# Side-chain changes in a nanobody against a DinB-like domain-containing protein

Target, a DinB-like domain-containing protein from Chloroflexota: MTSTQEKITVTRDELFAHLNTTVAQFIELYQHIPNPEAVQVDAWTAKNVLCHVTFWHESFARNVRDLVNDIPPRPLKGRYADLNQQCFAEMDPLPIETILQRFSNAQDTIRANVFNPKLTLIPYKKGSRDYTPEEHLYIVTEHVQDHLQTIKKIISRRKA

Starting nanobody (VHH): QVQLVESGGGLVQPGGSLRLSCAASGFIFEDYTMNWYRQVPGQGLEWVTSIEDDGDIDYADSVKGRFTVSRDNPKSTVSLQMNSLKPEDTGVYYCMALGFFGVWRKHWGQGTQVTVSS

Co-folded model of the target and the binder:
Amino acid sequence: MTSTQEKITVTRDELFAHLNTTVAQFIELYQHIPNPEAVQVDAWTAKNVLCHVTFWHESFARNVRDLVNDIPPRPLKGRYADLNQQCFAEMDPLPIETILQRFSNAQDTIRANVFNPKLTLIPYKKGSRDYTPEEHLYIVTEHVQDHLQTIKKIISRRKA
Amino acid sequence: QVQLVESGGGLVQPGGSLRLSCAASGFIFEDYTMNWYRQVPGQGLEWVTSIEDDGDIDYADSVKGRFTVSRDNPKSTVSLQMNSLKPEDTGVYYCMALGFFGVWRKHWGQGTQVTVSS
Repeated sequence: MTSTQEKITVTRDELFAHLNTTVAQFIELYQHIPNPEAVQVDAWTAKNVLCHVTFWHESFARNVRDLVNDIPPRPLKGRYADLNQQCFAEMDPLPIETILQRFSNAQDTIRANVFNPKLTLIPYKKGSRDYTPEEHLYIVTEHVQDHLQTIKKIISRRKA
Repeated sequence: QVQLVESGGGLVQPGGSLRLSCAASGFIFEDYTMNWYRQVPGQGLEWVTSIEDDGDIDYADSVKGRFTVSRDNPKSTVSLQMNSLKPEDTGVYYCMALGFFGVWRKHWGQGTQVTVSS
């Protein structure tokens, strides 16, 4: 059963707490990678992974903020390959510290908005279905967690 | 438990047609990009076509105009209609489901053989 087919039985507070812990761990990991551009993670560098995670985190943050403020959200539109390339073109030139700050800022924006009771369904990507705050928190957390564990294994092998 | 099961392969003469089907279970099918790949003898795995969750479709140049991908979300199936088949289309055809963000959670089927021969 996929993560989106599971019955979500935990509260939004618990889901956000898990996301928040995962984001904090992800940031801490990158603060201790000396050269993330040189760490290969399958077809991407560890810097590419951070860009990718930040790009989608910012999209989630913008959509919840806009909904809470009665602004029509503008979810990302296009094919995944094109969106990931857009992400790398915009973010790969930035310093790691700048990307980490953007990731942290996006998390703060989610924290400030995701508990608002007016939220029912949050857009993800144009043409995809919309997701509840609980579904969105779960999906994003699991995605970041998977990347975190993958990178930790790669780094751990080098230290052992 | 995630499963992808391909069917509809077989032996066909050049110029003939086949329709492949892929039945999915164990995940929310409508959330996934569905892909067809093929393993051609003596060559690596080759991407054939993708149909995203929003219905956007793309094809490899070698099959464009001859192959048509479709999905039926209520039935959790993706299909590949293959027309004007050529000997170079011979191979094992795999269904692949690709999850969120365009990179998360890949699931592969077991494959179905397509042989185009006189």

The modelled site combined basic loop residues (Arg79, Lys125, Arg129), a largely hydrophobic patch (Trp56, Tyr124, Ile139, His143) and an acidic helix face (Glu142, Asp146). Numbering is sequential along each chain.

All structures and outcomes were computed, not measured, with each effect judged by comparing predicted interfaces. Each mutant was made from and compared with the template, the best nanobody up to that point.

## D31R

Asp31 in CDR1 formed a salt bridge with target Arg129 and a hydrogen bond with Tyr131. Predicted binding was far weaker with arginine, and the nanobody could not be placed reliably. The reversed charge probably turned attraction to Arg129 into repulsion.

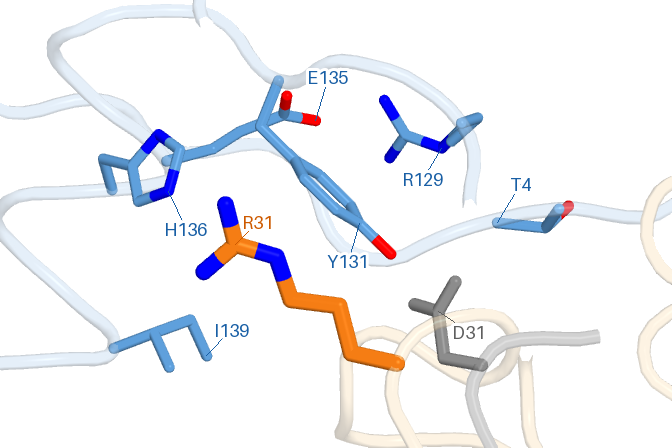
D31R near target Arg129 and Tyr131, with the old side chain gray, the new one orange and target residues blue. Throughout, dashed lines are the polar contacts of just the one model drawn; the description keeps to bonds found in a majority of the models.

## F27L and Y32F

In CDR1, Phe27 grazed target Gln5, while Tyr32 had no persistent partner. The mutant scored level with the template and was not kept. Leu27 brushed target Thr2 and Phe32 remained unengaged, suggesting that both positions were peripheral.

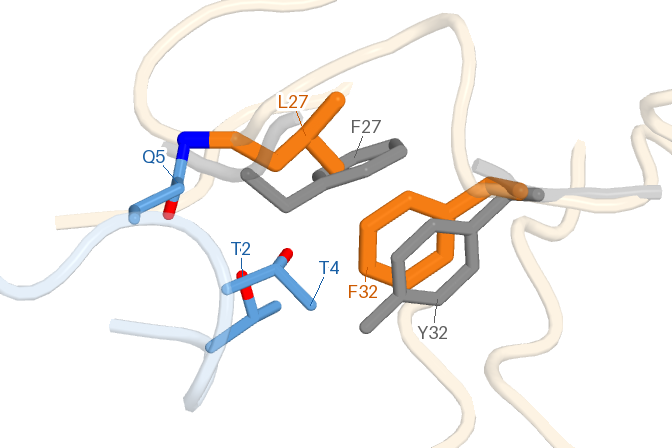
F27L and Y32F with target Thr2, Thr4 and Gln5.

## W104P and K106R

Trp104 in CDR3 lay against target Glu142, His143 and Asp146, hydrogen-bonding to the last; Lys106 made no lasting contact. Predicted affinity fell, and the binding orientation became uncertain. Proline may have removed packing or distorted the loop, although neither change was tested alone.

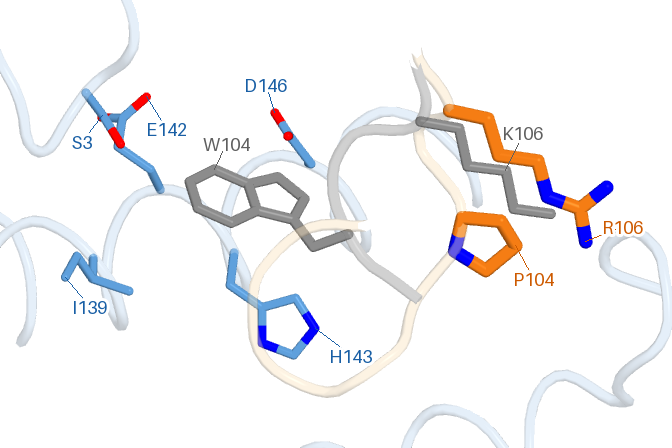
W104P and K106R overlaid on the template's pose, with target Glu142, His143 and Asp146.

## E52N

Glu52 in CDR2 rested against target Arg79 and Tyr80, hydrogen-bonded to the Tyr80 backbone and formed a salt bridge with Lys125. The asparagine mutant scored far below the template and had no dependable placement. A shorter, neutral side chain probably suited this basic region poorly and struggled to reach the backbone.

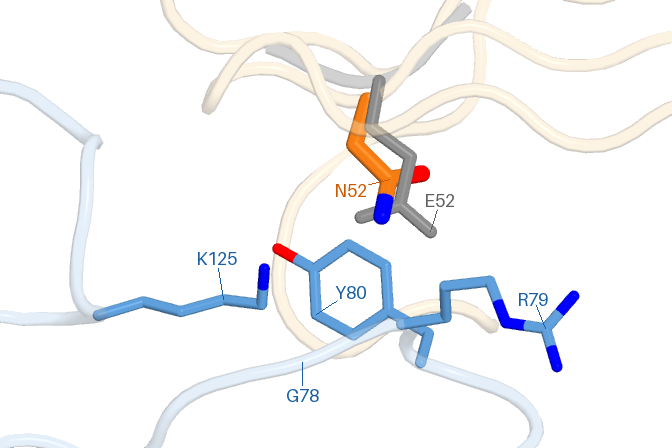
E52N with target Arg79, Tyr80 and Lys125.

## E30Q and F100P

Glu30 in CDR1 formed a salt bridge with target Arg129, and Phe100 in CDR3 contacted Tyr124, Tyr131 and Ile139. Together the changes were predicted to boost binding, and both entered the template.

Gln30 only grazed Arg129, and Pro100 retained just Tyr124. Binder Trp104 gained target Ile139, while binder Phe101 lost Tyr124. These mostly reduced contacts did not explain the gain, though proline may have stiffened CDR3 in a useful shape.

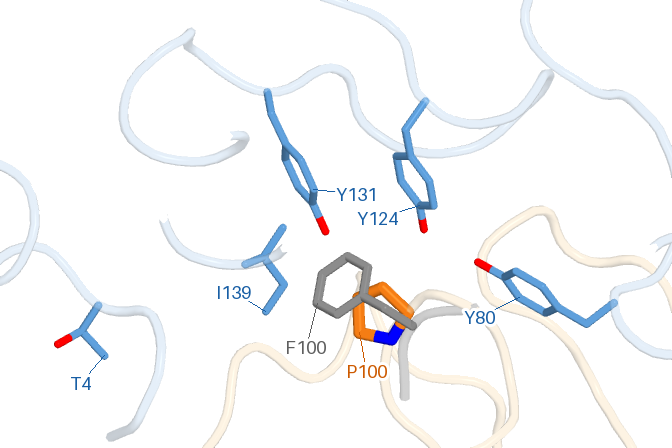
F100P with target Tyr124, Tyr131 and Ile139.

## E52Y and D53Y

In CDR2, Glu52 engaged target Arg79, Tyr80 and Lys125, while Asp53 hydrogen-bonded to Tyr124 and Ser128. With two tyrosines, predicted affinity fell sharply. No reliable complex emerged, possibly because bulky neutral rings replaced acids beside basic loops.

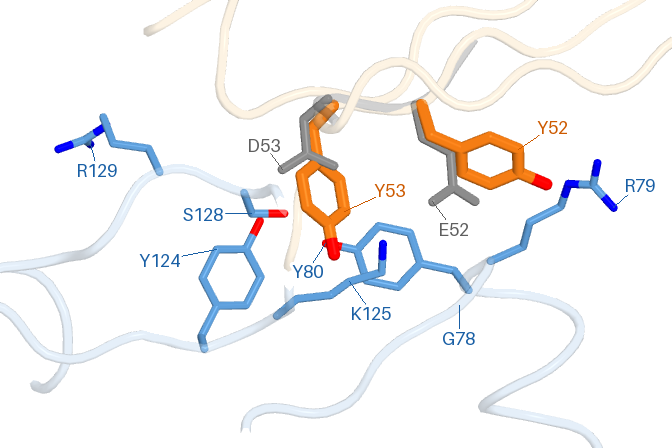
E52Y and D53Y overlaid on the template's pose, with target Arg79, Tyr80, Lys125 and Ser128.

## D53F and F101D

Asp53 hydrogen-bonded to target Tyr124 and Ser128, and Phe101 in CDR3 sat against Trp56, Ile139 and His143. The pair was predicted to diminish binding greatly, leaving the new contacts uncertain. Lost hydrogen bonds at 53 and a charge in the hydrophobic patch were both plausible causes.

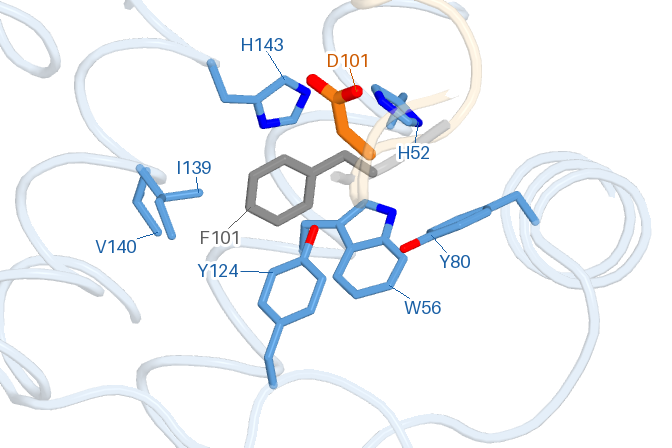
F101D with target Trp56, Ile139 and His143.

## F101Y and W104T

Phe101 occupied the hydrophobic patch, and Trp104 spanned target Ile139, Glu142, His143 and Asp146. This mutant scored above the template and replaced it.

Tyr101 kept the earlier contacts and added target Tyr124 and Val140, while Thr104 met Asp146 and His147. The salt bridge to target Lys125 passed from binder Glu52 to Asp53. A smaller residue at 104 may have let the ring at 101 settle more fully, but the two effects were not separated.

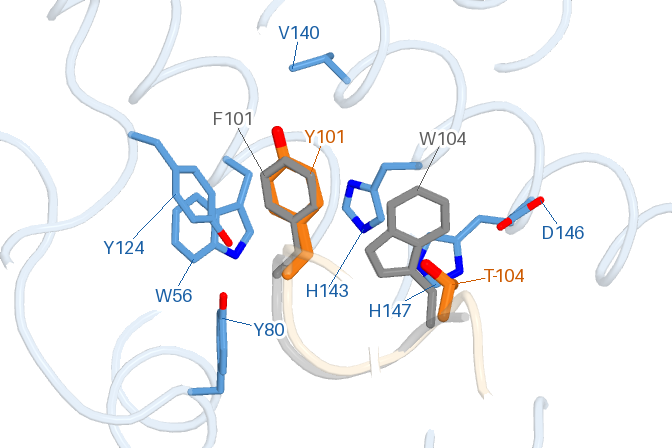
F101Y and W104T with target Trp56, Tyr124, Val140, Asp146 and His147.

## I57L and R105F

Ile57 in CDR2 brushed target Arg79, and Arg105 in CDR3 formed salt bridges with Glu142 and Asp146. Predicted binding was essentially unchanged, so the template stayed. Leu57 had no stable contact, and Phe105 leaned on target Glu142 and His143. Either this packing offset the lost bridges, or they had perhaps contributed little.

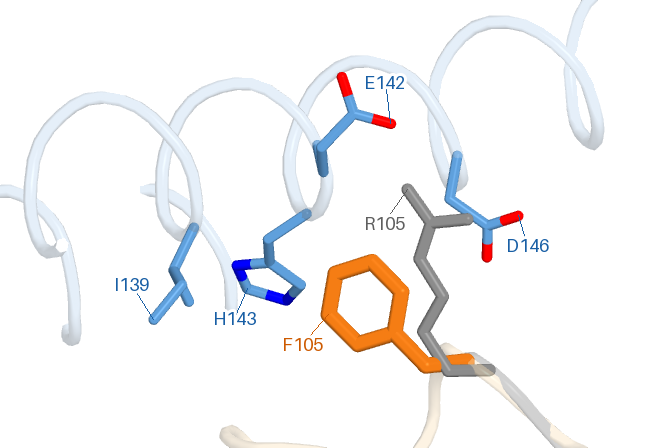
R105F with target Glu142, His143 and Asp146.

## Q30W and T104K

Gln30 lightly touched target Arg129, and Thr104 lay against Asp146 and His147. Predicted affinity dropped steeply. Trp30 packed against Arg129, while Lys104 kept Asp146, without a salt bridge, and lost His147. These modest differences did not account for so large a loss.

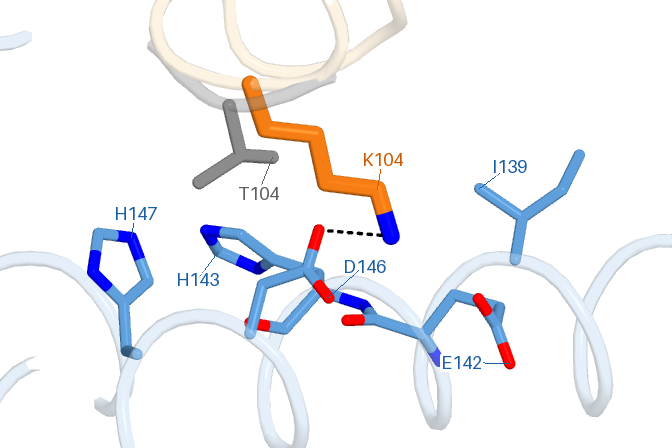
T104K with target Glu142, Asp146 and His147.

## Y101L

Tyr101 nestled among target Trp56, Tyr124, Ile139, Val140 and His143, with backbone hydrogen bonds to Tyr80 and Tyr124. Leucine made predicted binding much weaker. It kept most neighbors and added backbone bonds to target His52 and His143, but lost Ile139 and the Tyr80 bond. A broad, flat ring probably filled this patch better than a branched chain.

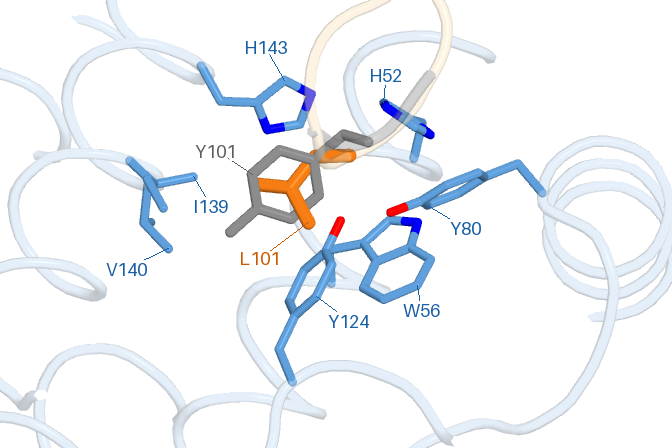
Y101L with target Trp56, Tyr80, Tyr124 and Ile139.

## D31N and Y101D

Asp31 engaged target Arg129 and Tyr131, while Tyr101 covered the hydrophobic patch. The mutant scored far below the template. Asn31 retained only packing against Tyr131. Asp101 hydrogen-bonded to target His52, His143 and His147 but left Trp56, Tyr124, Ile139 and Val140. The new polar bonds apparently could not repay the combined loss of packing and a salt bridge.

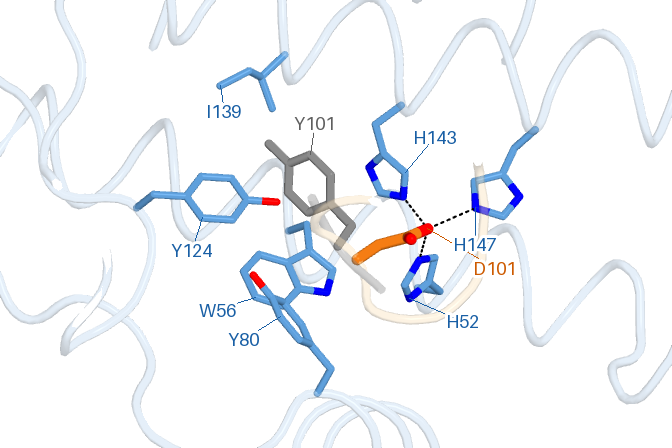
Y101D with target His52, Trp56, His143 and His147.

## D56S

Asp56 in CDR2 rested against target Arg79 without forming a salt bridge. Predicted affinity rose with serine, which was carried forward. Ser56 touched the same residue, so the contacts offered no explanation. Serine may have been cheaper to strip of water than an unpaired acid.

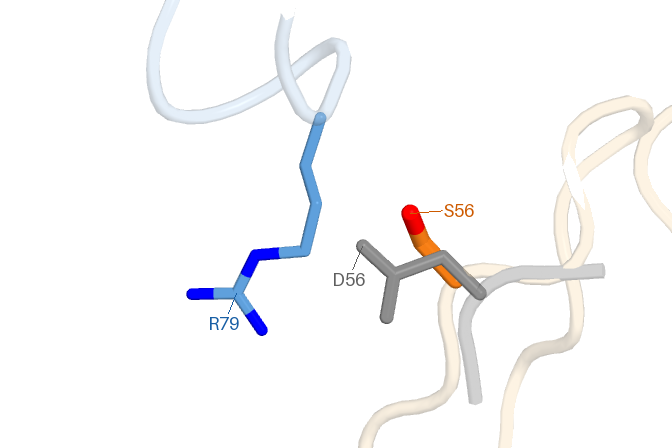
D56S with target Arg79.

## I57S and Y101F

Ile57 made marginal contact with target Arg79, and Tyr101 sat in the hydrophobic patch. Predicted binding was weaker. Phe101 reproduced the tyrosine's contacts, but Ser57 disengaged and binder Arg105 lost its bridge to target Asp146. The missing hydroxyl, the smaller residue at 57, or both could have been responsible.

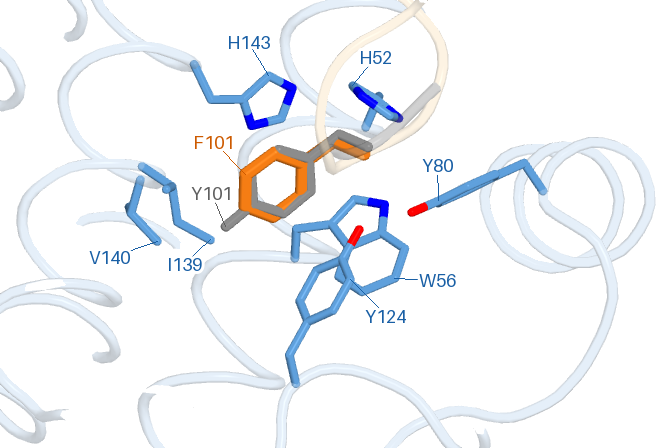
Y101F with target Trp56, Tyr124, Val140 and His143.

## I28W and R105Q

Ile28 in CDR1 by now only skimmed target Arg129, while Arg105 paired with Glu142 and Asp146. Predicted binding was stronger, and this mutant became the template.

Trp28 reached target Gln5, Ile8, Glu135, Tyr138 and Ile139 and hydrogen-bonded to the Glu6 backbone. Gln105 traded the salt bridges for a backbone hydrogen bond with Asp146. The large indole, spanning the target's N-terminal segment and a helix, plausibly helped, although it was not tested alone.

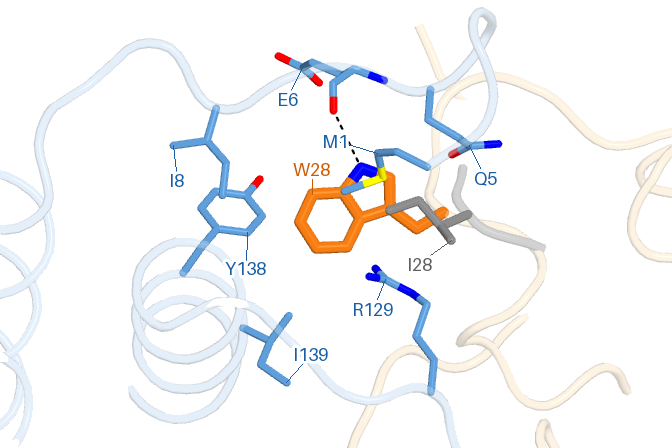
I28W with target Gln5, Glu6, Ile8, Tyr138 and Ile139.

## W28Y and E52Y

Trp28 lay between the target's N-terminal segment and helix, and Glu52 held target Arg79 and Tyr80. These changes were predicted to diminish binding severely, and no trustworthy placement was found. The result matched the earlier losses on replacing Glu52, so the effect of Tyr28 remained unknown.

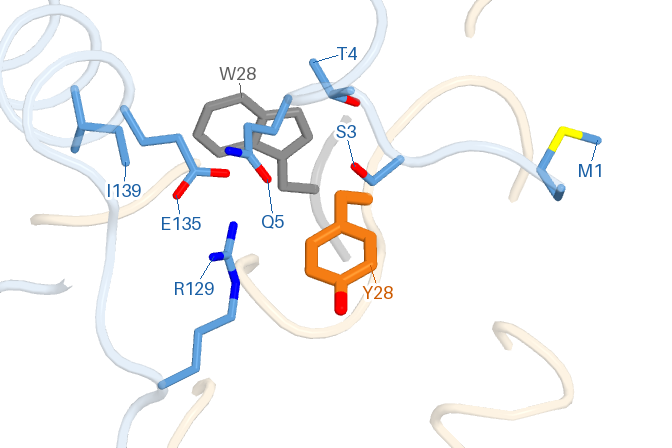
W28Y with target Gln5, Glu135 and Ile139.

## Final design and what the predictions favored

The best design carried I28W, E30Q, D56S, F100P, F101Y, W104T and R105Q, and its predicted binding was far stronger than that of the starting nanobody.

Final sequence: QVQLVESGGGLVQPGGSLRLSCAASGFWFQDYTMNWYRQVPGQGLEWVTSIEDDGSIDYADSVKGRFTVSRDNPKSTVSLQMNSLKPEDTGVYYCMALGPYGVTQKHWGQGTQVTVSS

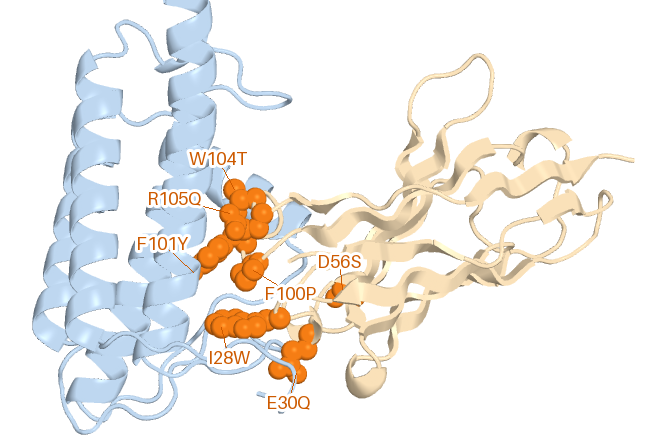
The final complex, with the target pale blue, the binder pale orange and side chains that differ from the start as orange spheres.

The predictions favored two aromatic anchors on the binder: tyrosine at 101 in the patch around target Trp56, and tryptophan at 28 beside target Ile8 and Tyr138. They also favored acids facing the target's basic loops, with Asp31 at Arg129, Glu52 at the Tyr80 backbone, Asp53 and Asp54 at Lys125, and Asp58 at Arg79, although 54 and 58 were never varied.

Not every charge was needed. Serine was preferred at 56, and glutamines at 30 and 105 arrived in favorable pairs of changes, as did proline at 100 and threonine at 104. The clearest things to avoid were a positive charge at 31, replacement of Glu52 and loss of the ring at 101. Proline and lysine at 104 and tryptophan at 30 were also suspect, but were seen only in double mutants.